A cysteine on a strand of the target, a bacterial Rieske 2Fe-2S domain-containing protein, lay at the heart of the binding site, with isoleucine and valine nearby and charged loops around them. A 67-residue minibinder covered this patch with its first and third helices.

Target sequence: MKHGEFIRVCSLDEVPAGEARAFTVEGYDIAIFNTGDELYAIENRCPHMGAELAEGEMIDRTVCCHEHGWVIDLETGEVVDQEESGVATFPVQVKDGEILVQLA

Starting binder: QSIPARGMLRLFALYRQYVRGEITYEEIVRILRRELRSRMSPAELEQFLRSVRKVHEHLVREAAAAQ

Co-folded model of the target and the binder:
């Protein structure tokens, strides 16, 4: 696996605890989730029909897609209740109040 | 929104009470079964409840790992 540089996405206060926001960064559609304890970044599109995962319902480190009810693990990107391929995940850093993600 | 999607979102809403110790997992299953039995066939309902169980077990495993 090859790493890229961390790219600034937004300020930390744009993603409050318990919330998620979608961003387009260098052509990637990224959803950033703030669980209150940690930040996670994943592809914003549900594998099934492309629904925005940033709009889903969160519990702990999971999000439930509101369109078809698929449950995604935010840390691994895996679909919990299906044996389907998941979504890409991206390392996240906070530096000087800014959220940065490492793109592939 | 499909009926299974509404059911899973309902699970997420109820799970907040479960985490607080206000209801048991068995109570969640009974509520979901009661609410959904008129919305899907018995076979569809049992398949949906198997998915609910997979989600529950995943969340329990993650909670144990986080300590």
């Amino acid at each position: 696996m090859k790493h890229g540089e961390f790219i600034r996405v937004c300020s930390l206060d744009e993603v409050p605890a318990g919330e998620a926001r979608a961003f387009t960064v260098e052509g990637y559609d990224i959803a950033i989730f703030n669980t209150g304890d940690e930040l996670y970044a994943i592809e914003n599109r549900c594998p099934h029909m492309g629904a925005e995962l940033a709009e889903g319902e969160m519990i702990d480190r999971t999000v439930c897609c509101h369109e078809h009810g698929w449950v995604i693990d935010l840390e691994t990107g895996e679909v919990v209740d299906q044996e389907e391929s998941g979504v890409a995940t991206f390392p996240v850093q906070v530096k000087d109040g800014e959220i940065l993600v490492q793109l592939a | 929104q499909s009926i299974p999607a509404r059911g899973m979102l309902r699970l997420f809403a109820l799970y907040r009470q479960y985490v607080r110790g206000e209801i048991t997992y068995e109570e969640i299953v009974r509520i979901l079964r009661r609410e959904l039995r008129s919305r899907m066939s018995p076979a569809e309902l049992e398949q949906f409840l198997r998915s609910v169980r997979k989600v529950h077990e995943h969340l329990v495993r993650e909670a144990a790992a986080a300590q």

All structures and outcomes here were computed, and none was measured in an assay.

At the start, M8, L9 and F12 of binder helix 1 gathered around that cysteine, target C64, while A5 rested against target H68. Helix 3 contributed V55, H58, L59 and E62. Each round was compared with the reference, the best design up to that point. Mutations always name binder positions.

## Round 1: P4Q

With P4Q, the binder was predicted to bind the target more readily. The proline, early in helix 1, had made no lasting contact, and the glutamine only grazed target H68. Nearby, however, binder S2 settled against target H68 and binder A5 against target E67. Removing the rigid proline may have let the start of the chain fit this loop. P4Q was carried forward.

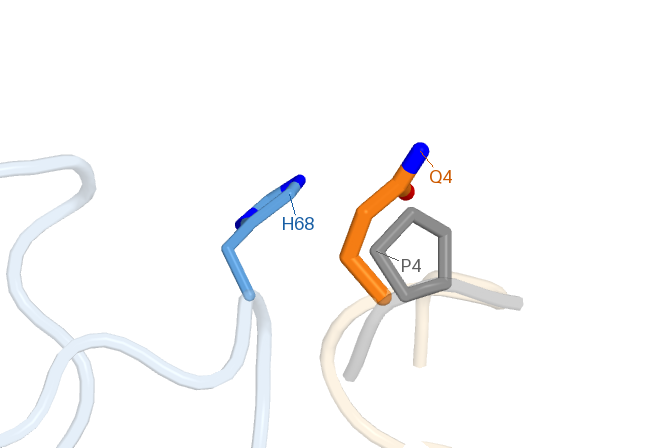
P4Q beside target H68, with the old side chain gray, the new one orange and target residues blue. Throughout, dashed lines are the polar contacts of just the one model drawn; the text goes by what most predictions agree on, which may be fewer bonds.

## Round 2: K54Y

The K54Y variant was predicted to associate far less readily than the reference. On helix 3, tyrosine lay against target D81 as lysine had, but binder V55 lost D81, and binder Q1 and S2 lost contacts with target H66 and H68. A positive charge probably suited the acidic D81 better than a neutral ring. The mutation was dropped.

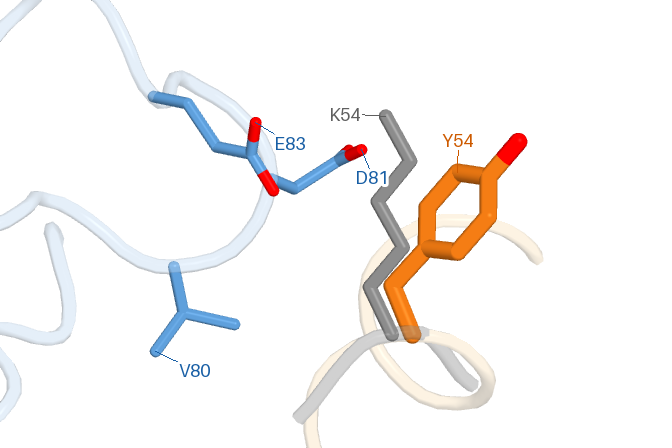
K54Y with target V80, D81 and E83.

## Round 3: E57D

With E57D in place, the modelled binder engaged the target about as well as the reference did. Binder position 57, on helix 3, made no persistent target contact with either side chain, so shortening it while keeping its charge apparently mattered little. The reference kept glutamate.

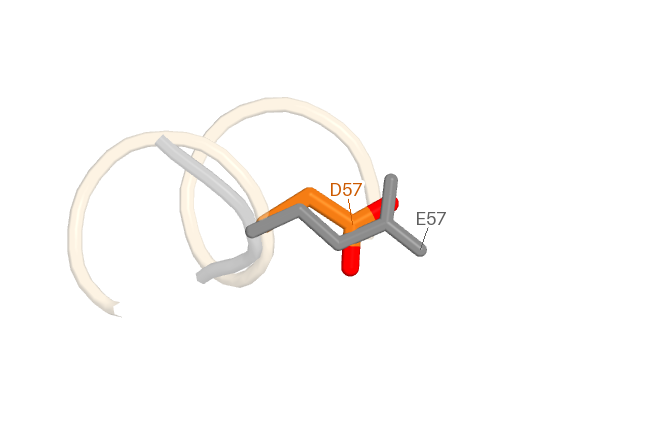
Binder mutation E57D, with no target residue near enough to draw.

## Round 4: A5K

A5K was computed to be strongly affinity-reducing. The alanine had nestled against target E67 and H68. Lysine instead lay along target H66, H68 and G69 and hydrogen-bonded to the H66 backbone, while binder Q1 and S2 lost hydrogen bonds to the same loop. The long side chain seems to have gained its contacts by disturbing a close fit, and it was not kept.

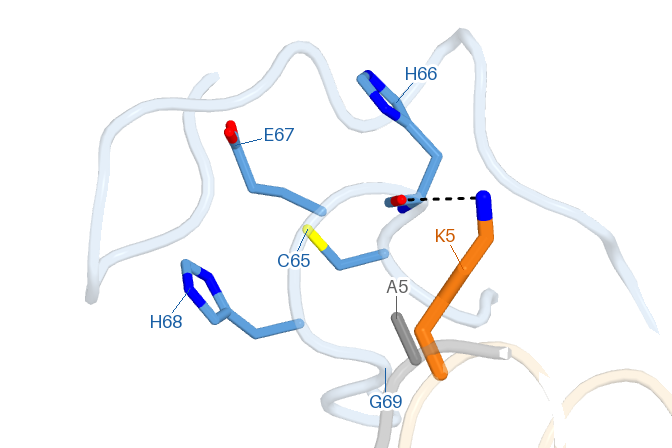
A5K beside target residues C65 to G69.

## Round 5: A5M

Carrying A5M, the binder was expected to bind far less readily. The complex could not be placed with confidence, so nothing definite replaced alanine's contacts with target E67 and H68. Because uncharged methionine fared badly as lysine had, size was a likelier problem than charge. Alanine stayed.

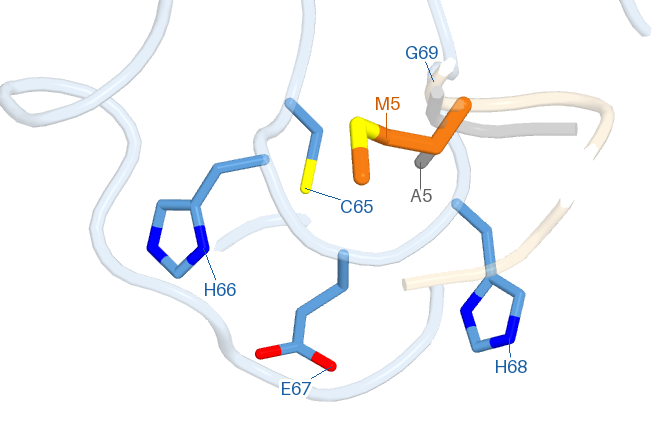
A5M with target residues C65 to G69.

## Round 6: A5H/L9N

The A5H/L9N variant associated far less readily than the reference in the prediction, and its position on the target was uncertain. Histidine put a ring where alanine had met the target loop, while polar asparagine replaced a leucine that had covered target E57 and C64. Crowding, lost hydrophobic packing or both could have been responsible. Neither mutation was retained.

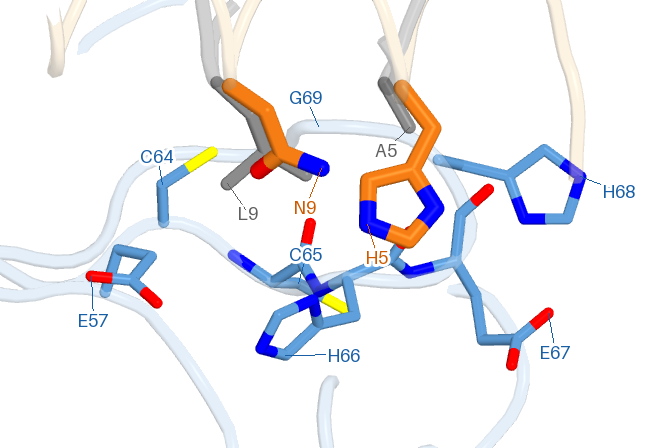
A5H/L9N laid onto the reference pose, with target E57 and C64 to G69.

## Round 7: K54E

With K54E in place, predicted engagement of the target was far worse, and no reliable arrangement emerged. The lysine had lain against target D81, so glutamate would plausibly have set two negative charges side by side. Like tyrosine, it also removed the positive charge. The reference was unchanged.

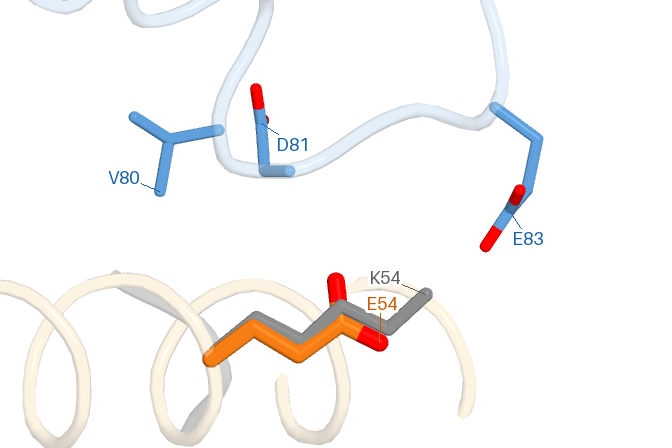
K54E superimposed on the reference pose, near target V80, D81 and E83.

## Round 8: A5S/K54Y

A5S/K54Y was predicted to reduce affinity sharply. The model gave no trustworthy view of what became of the contacts with target E67, H68 and D81. Since K54Y had already been very damaging alone, this round could not show whether position 5 tolerated a small serine. The pair was discarded.

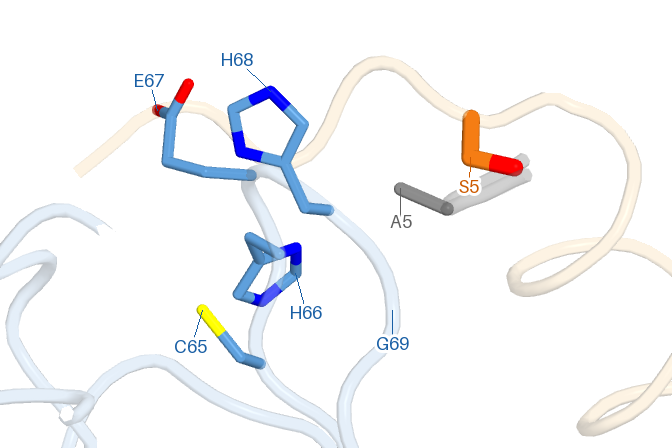
A5S in the variant laid onto the reference pose, with target C65 to G69.

## Round 9: H58Q/E62R

With H58Q/E62R, the binder was predicted to bind far less readily. Glutamine preserved the histidine's hydrogen bond to target D73 and its contact with target V80, but no longer packed against D73. Binder E62 had formed a salt bridge with target R61 while lying near the acidic target D73 and E75. Arginine reversed this, pairing with both acids but approaching the like charge of R61.

New salt bridges therefore did not guarantee a better design. The lost histidine packing or the repulsion from R61 may have outweighed them, but the mutations were not tested separately. Both were dropped.

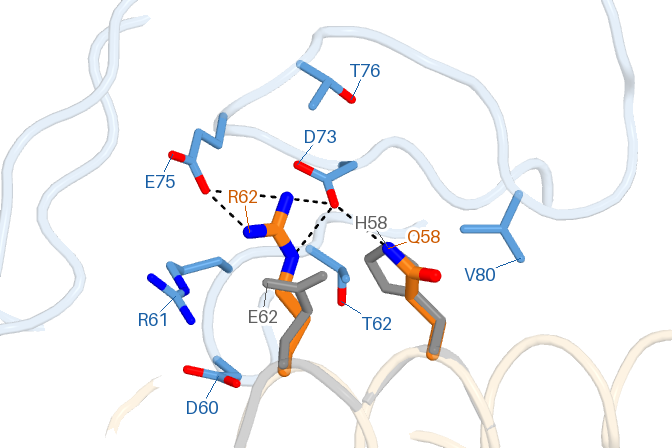
H58Q/E62R among target residues including R61, D73, E75 and V80.

## Round 10: K54F

The K54F variant was expected to associate far less readily than the reference, and it could not be docked with confidence. Phenylalanine offered target D81 neither a charge nor a hydrogen-bond donor. Tyrosine, glutamate and phenylalanine all lacked lysine's positive charge, which suggested an electrostatic role even though no salt bridge had been modelled. Lysine remained.

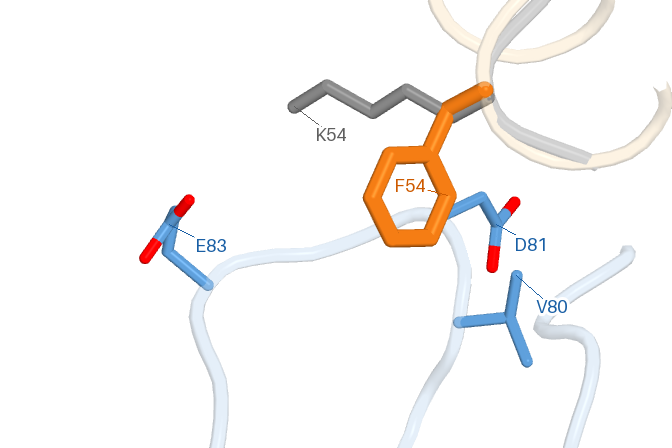
K54F overlaid on the reference pose, with target V80, D81 and E83.

## Round 11: A63R

With A63R in place, the target was predicted to be engaged better than by the reference. Alanine, near the end of helix 3, had made no stable contact, whereas arginine formed a salt bridge with target D60. Its length and charge probably extended the interface to this acidic loop residue without sacrificing an existing contact. A63R joined P4Q in the reference.

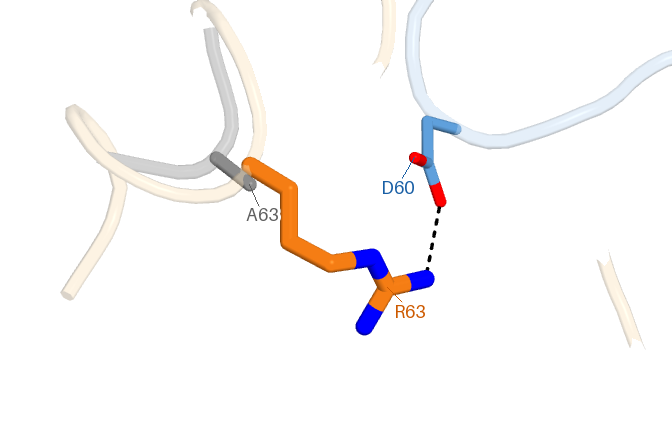
A63R with target D60.

## Round 12: F12Y/L59Y

F12Y/L59Y was computed to be strongly affinity-reducing. Binder Y12 kept the phenylalanine's contacts with target E57, M58, I59, C64 and V71 and added a hydrogen bond to target T62. Binder Y59 abandoned the leucine's place against target I59 and T62 for D60, and binder S2 lost target H68. Burying a hydroxyl or losing the leucine's fit could each have been costly. Neither mutation was kept.

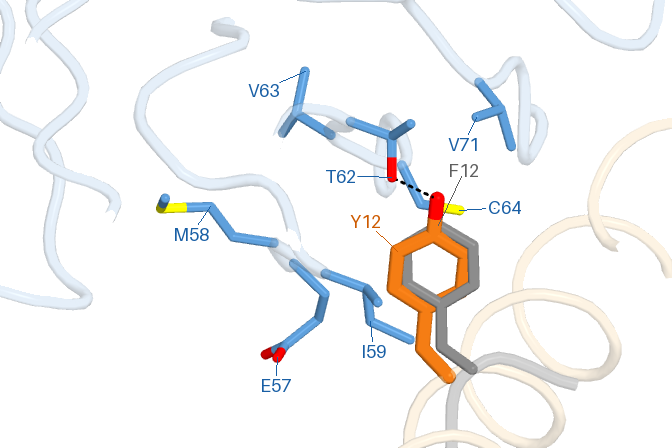
F12Y among target E57, M58, I59, T62, V63, C64 and V71.

## Round 13: R16F

Bearing R16F, the binder was predicted to bind far less readily, with no dependable placement on the target. This helix 1 arginine had formed a salt bridge with target E57, hydrogen-bonded to the backbone of target M58 and leaned on target I59. Phenylalanine could supply neither polar interaction, which probably explained the loss. Arginine was retained.

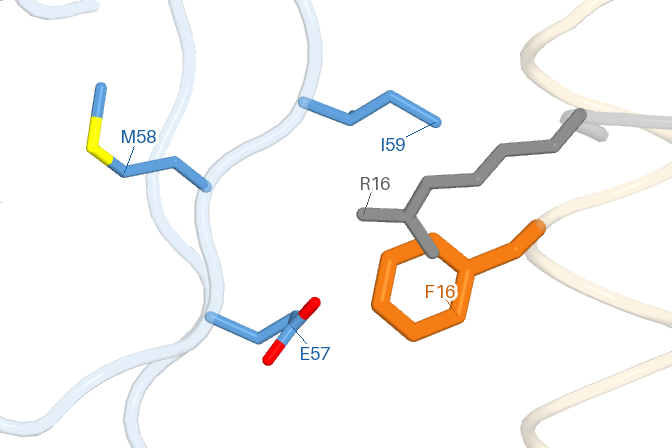
R16F laid onto the reference pose, with target E57, M58 and I59.

## Round 14: Q4H/H58V

The Q4H/H58V variant was predicted to associate less readily than the reference. Where glutamine had only brushed target H68 and G69, histidine packed against G69 and hydrogen-bonded to target D81. Valine at binder position 58 still touched target V80 but lost target D73, and binder S2 lost contacts with target E67 and H68. Valine's inability to hydrogen-bond to D73 was a plausible cause, though not an isolated one. The pair was set aside.

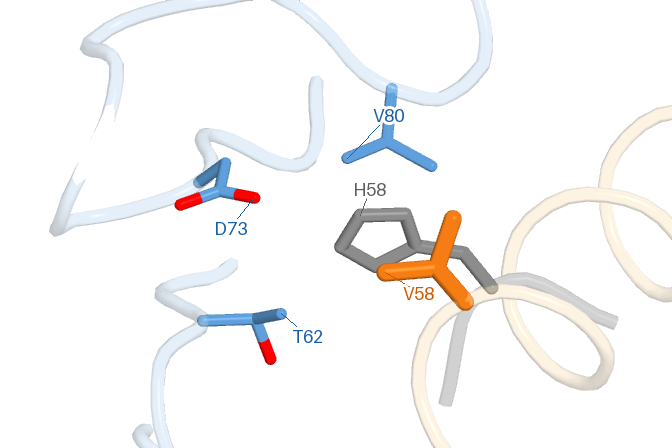
H58V with target T62, D73 and V80.

## Round 15: Q4F

With Q4F in place, the modelled target was engaged about as well as by the reference. Phenylalanine turned a glancing touch into packing against target G69, and binder F12 and L59 gained target V63 and D60, respectively. Binder S2, however, lost a hydrogen bond to target E67 and its contact with H68. That such different side chains served equally suggested that the gain in round 1 came from removing proline. Glutamine stayed.

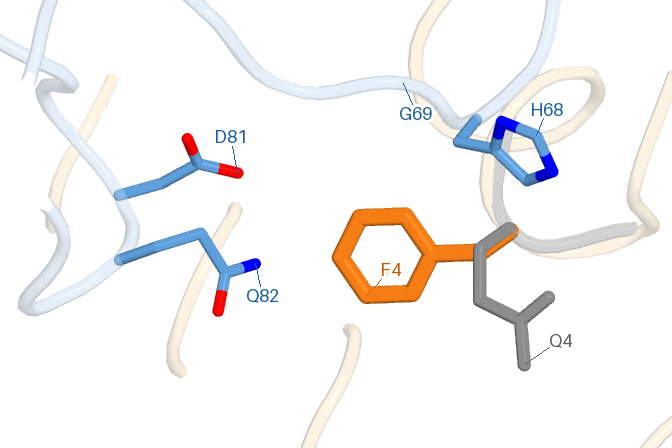
Q4F with target H68, G69, D81 and Q82.

## Round 16: Q17E/V52A

Q17E/V52A was predicted to be affinity-enhancing. Neither position 17 on helix 1 nor position 52 on helix 3 held a target contact before or after, although binder V55 gained one with target V80. The helices may have settled slightly differently, but the contacts did not establish the cause or which mutation mattered. Both entered the reference.

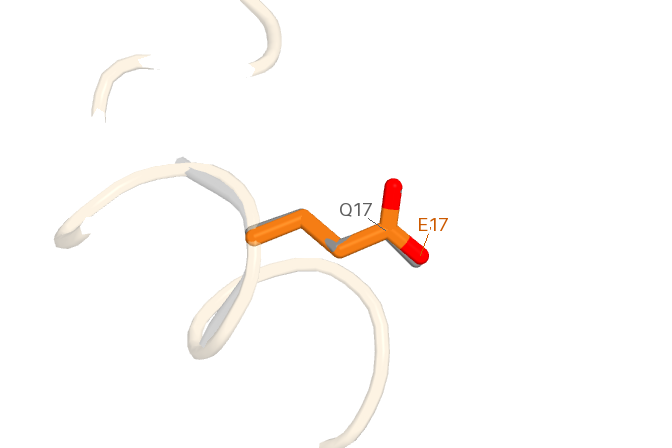
Q17E, with no target residue within drawing distance.

## Round 17: M8R

With M8R, the binder was expected to bind far less readily. Methionine had covered the largely nonpolar surface of target C64, G69 and V71. Arginine kept G69 and hydrogen-bonded to the backbone of target H68, but left C64 and V71, while binder S2 lost its hold on target E67 and H68. A charged group seemed poorly suited to this central patch, and the mutation was rejected.

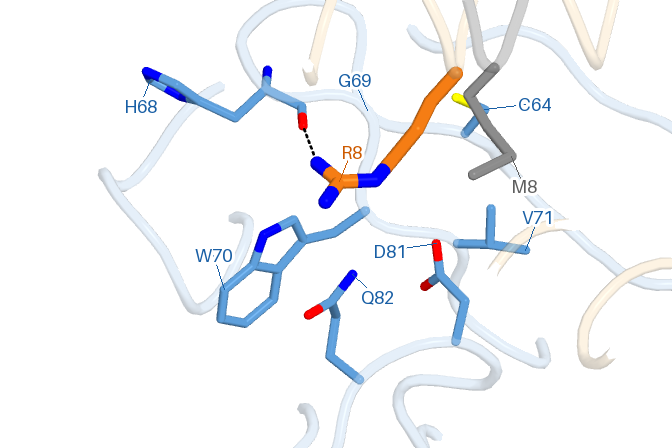
M8R among target residues including C64, H68, G69 and V71.

## Round 18: Q1P

The Q1P variant was computed to associate about as readily as the reference. At the binder's N-terminus, proline gave up a hydrogen bond to the backbone of target H66 and only skimmed H66 and E67. Elsewhere, binder Y15 gained a hydrogen bond to target D60. The terminal bond was presumably either dispensable or compensated. Q1P was not carried forward.

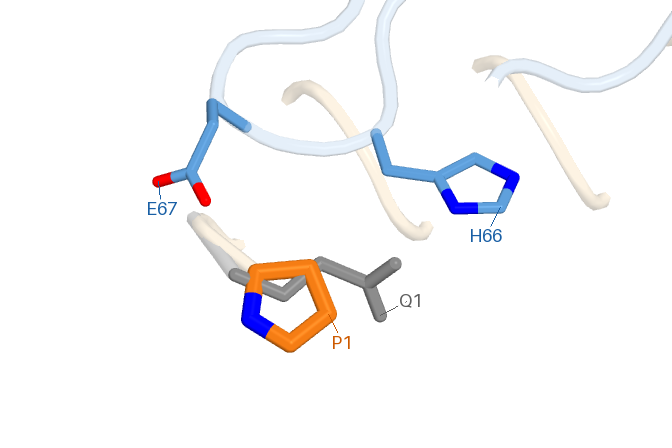
Q1P beside target H66 and E67.

## Round 19: Q47R

With Q47R in place, predicted engagement was about the same as for the reference. Neither side chain at this helix 3 position kept contact with the target. Unlike the arginine at position 63, this one found no partner, which probably explained its lack of effect. The reference stood.

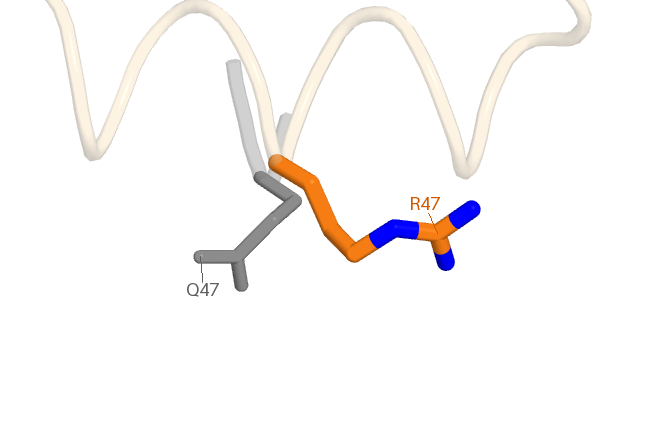
Q47R, with no target residue close enough to show.

## What the target favored

The best design carried P4Q/Q17E/V52A/A63R. It was predicted to bind far better than the starting binder, with a confidently modelled interface.

Final binder: QSIQARGMLRLFALYREYVRGEITYEEIVRILRRELRSRMSPAELEQFLRSARKVHEHLVRERAAAQ

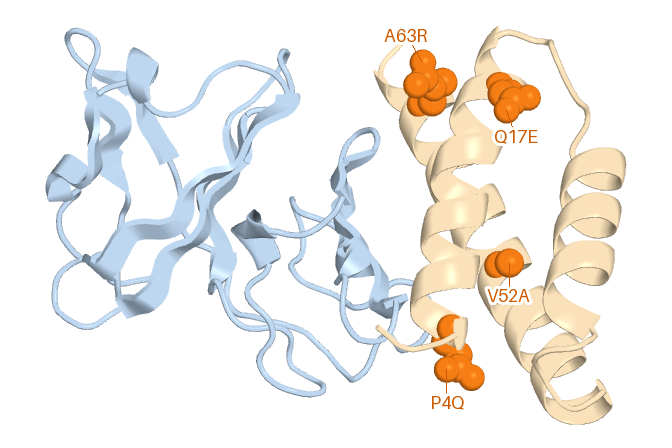
The final complex, with the target pale blue, the binder pale orange and side chains that differ from the start as orange spheres.

The predictions favored a nonpolar center, with binder M8, L9 and F12 around target C64, and binder Y15, V55 and L59 extending the cover over target I59 and V71. Variants that added polarity or charge there fared badly, although only M8 was tested alone. Beside the target loop from H66 to H68, they favored a small alanine at binder position 5 and a replacement for proline at position 4, where glutamine and phenylalanine served about equally.

Around the rim, they favored positive binder side chains facing target acids: R16 at E57, K54 at D81 and R63 at D60. Binder H58 against target D73 and binder E62 against target R61 also seemed worth keeping, on the weaker evidence of paired mutations. Binder positions 1, 47 and 57 tolerated the changes tried, and Q17E/V52A helped without direct contact. By these predictions, the changes to avoid were bulk at position 5, a charged residue at position 8 and loss of the positive side chains at positions 16 and 54.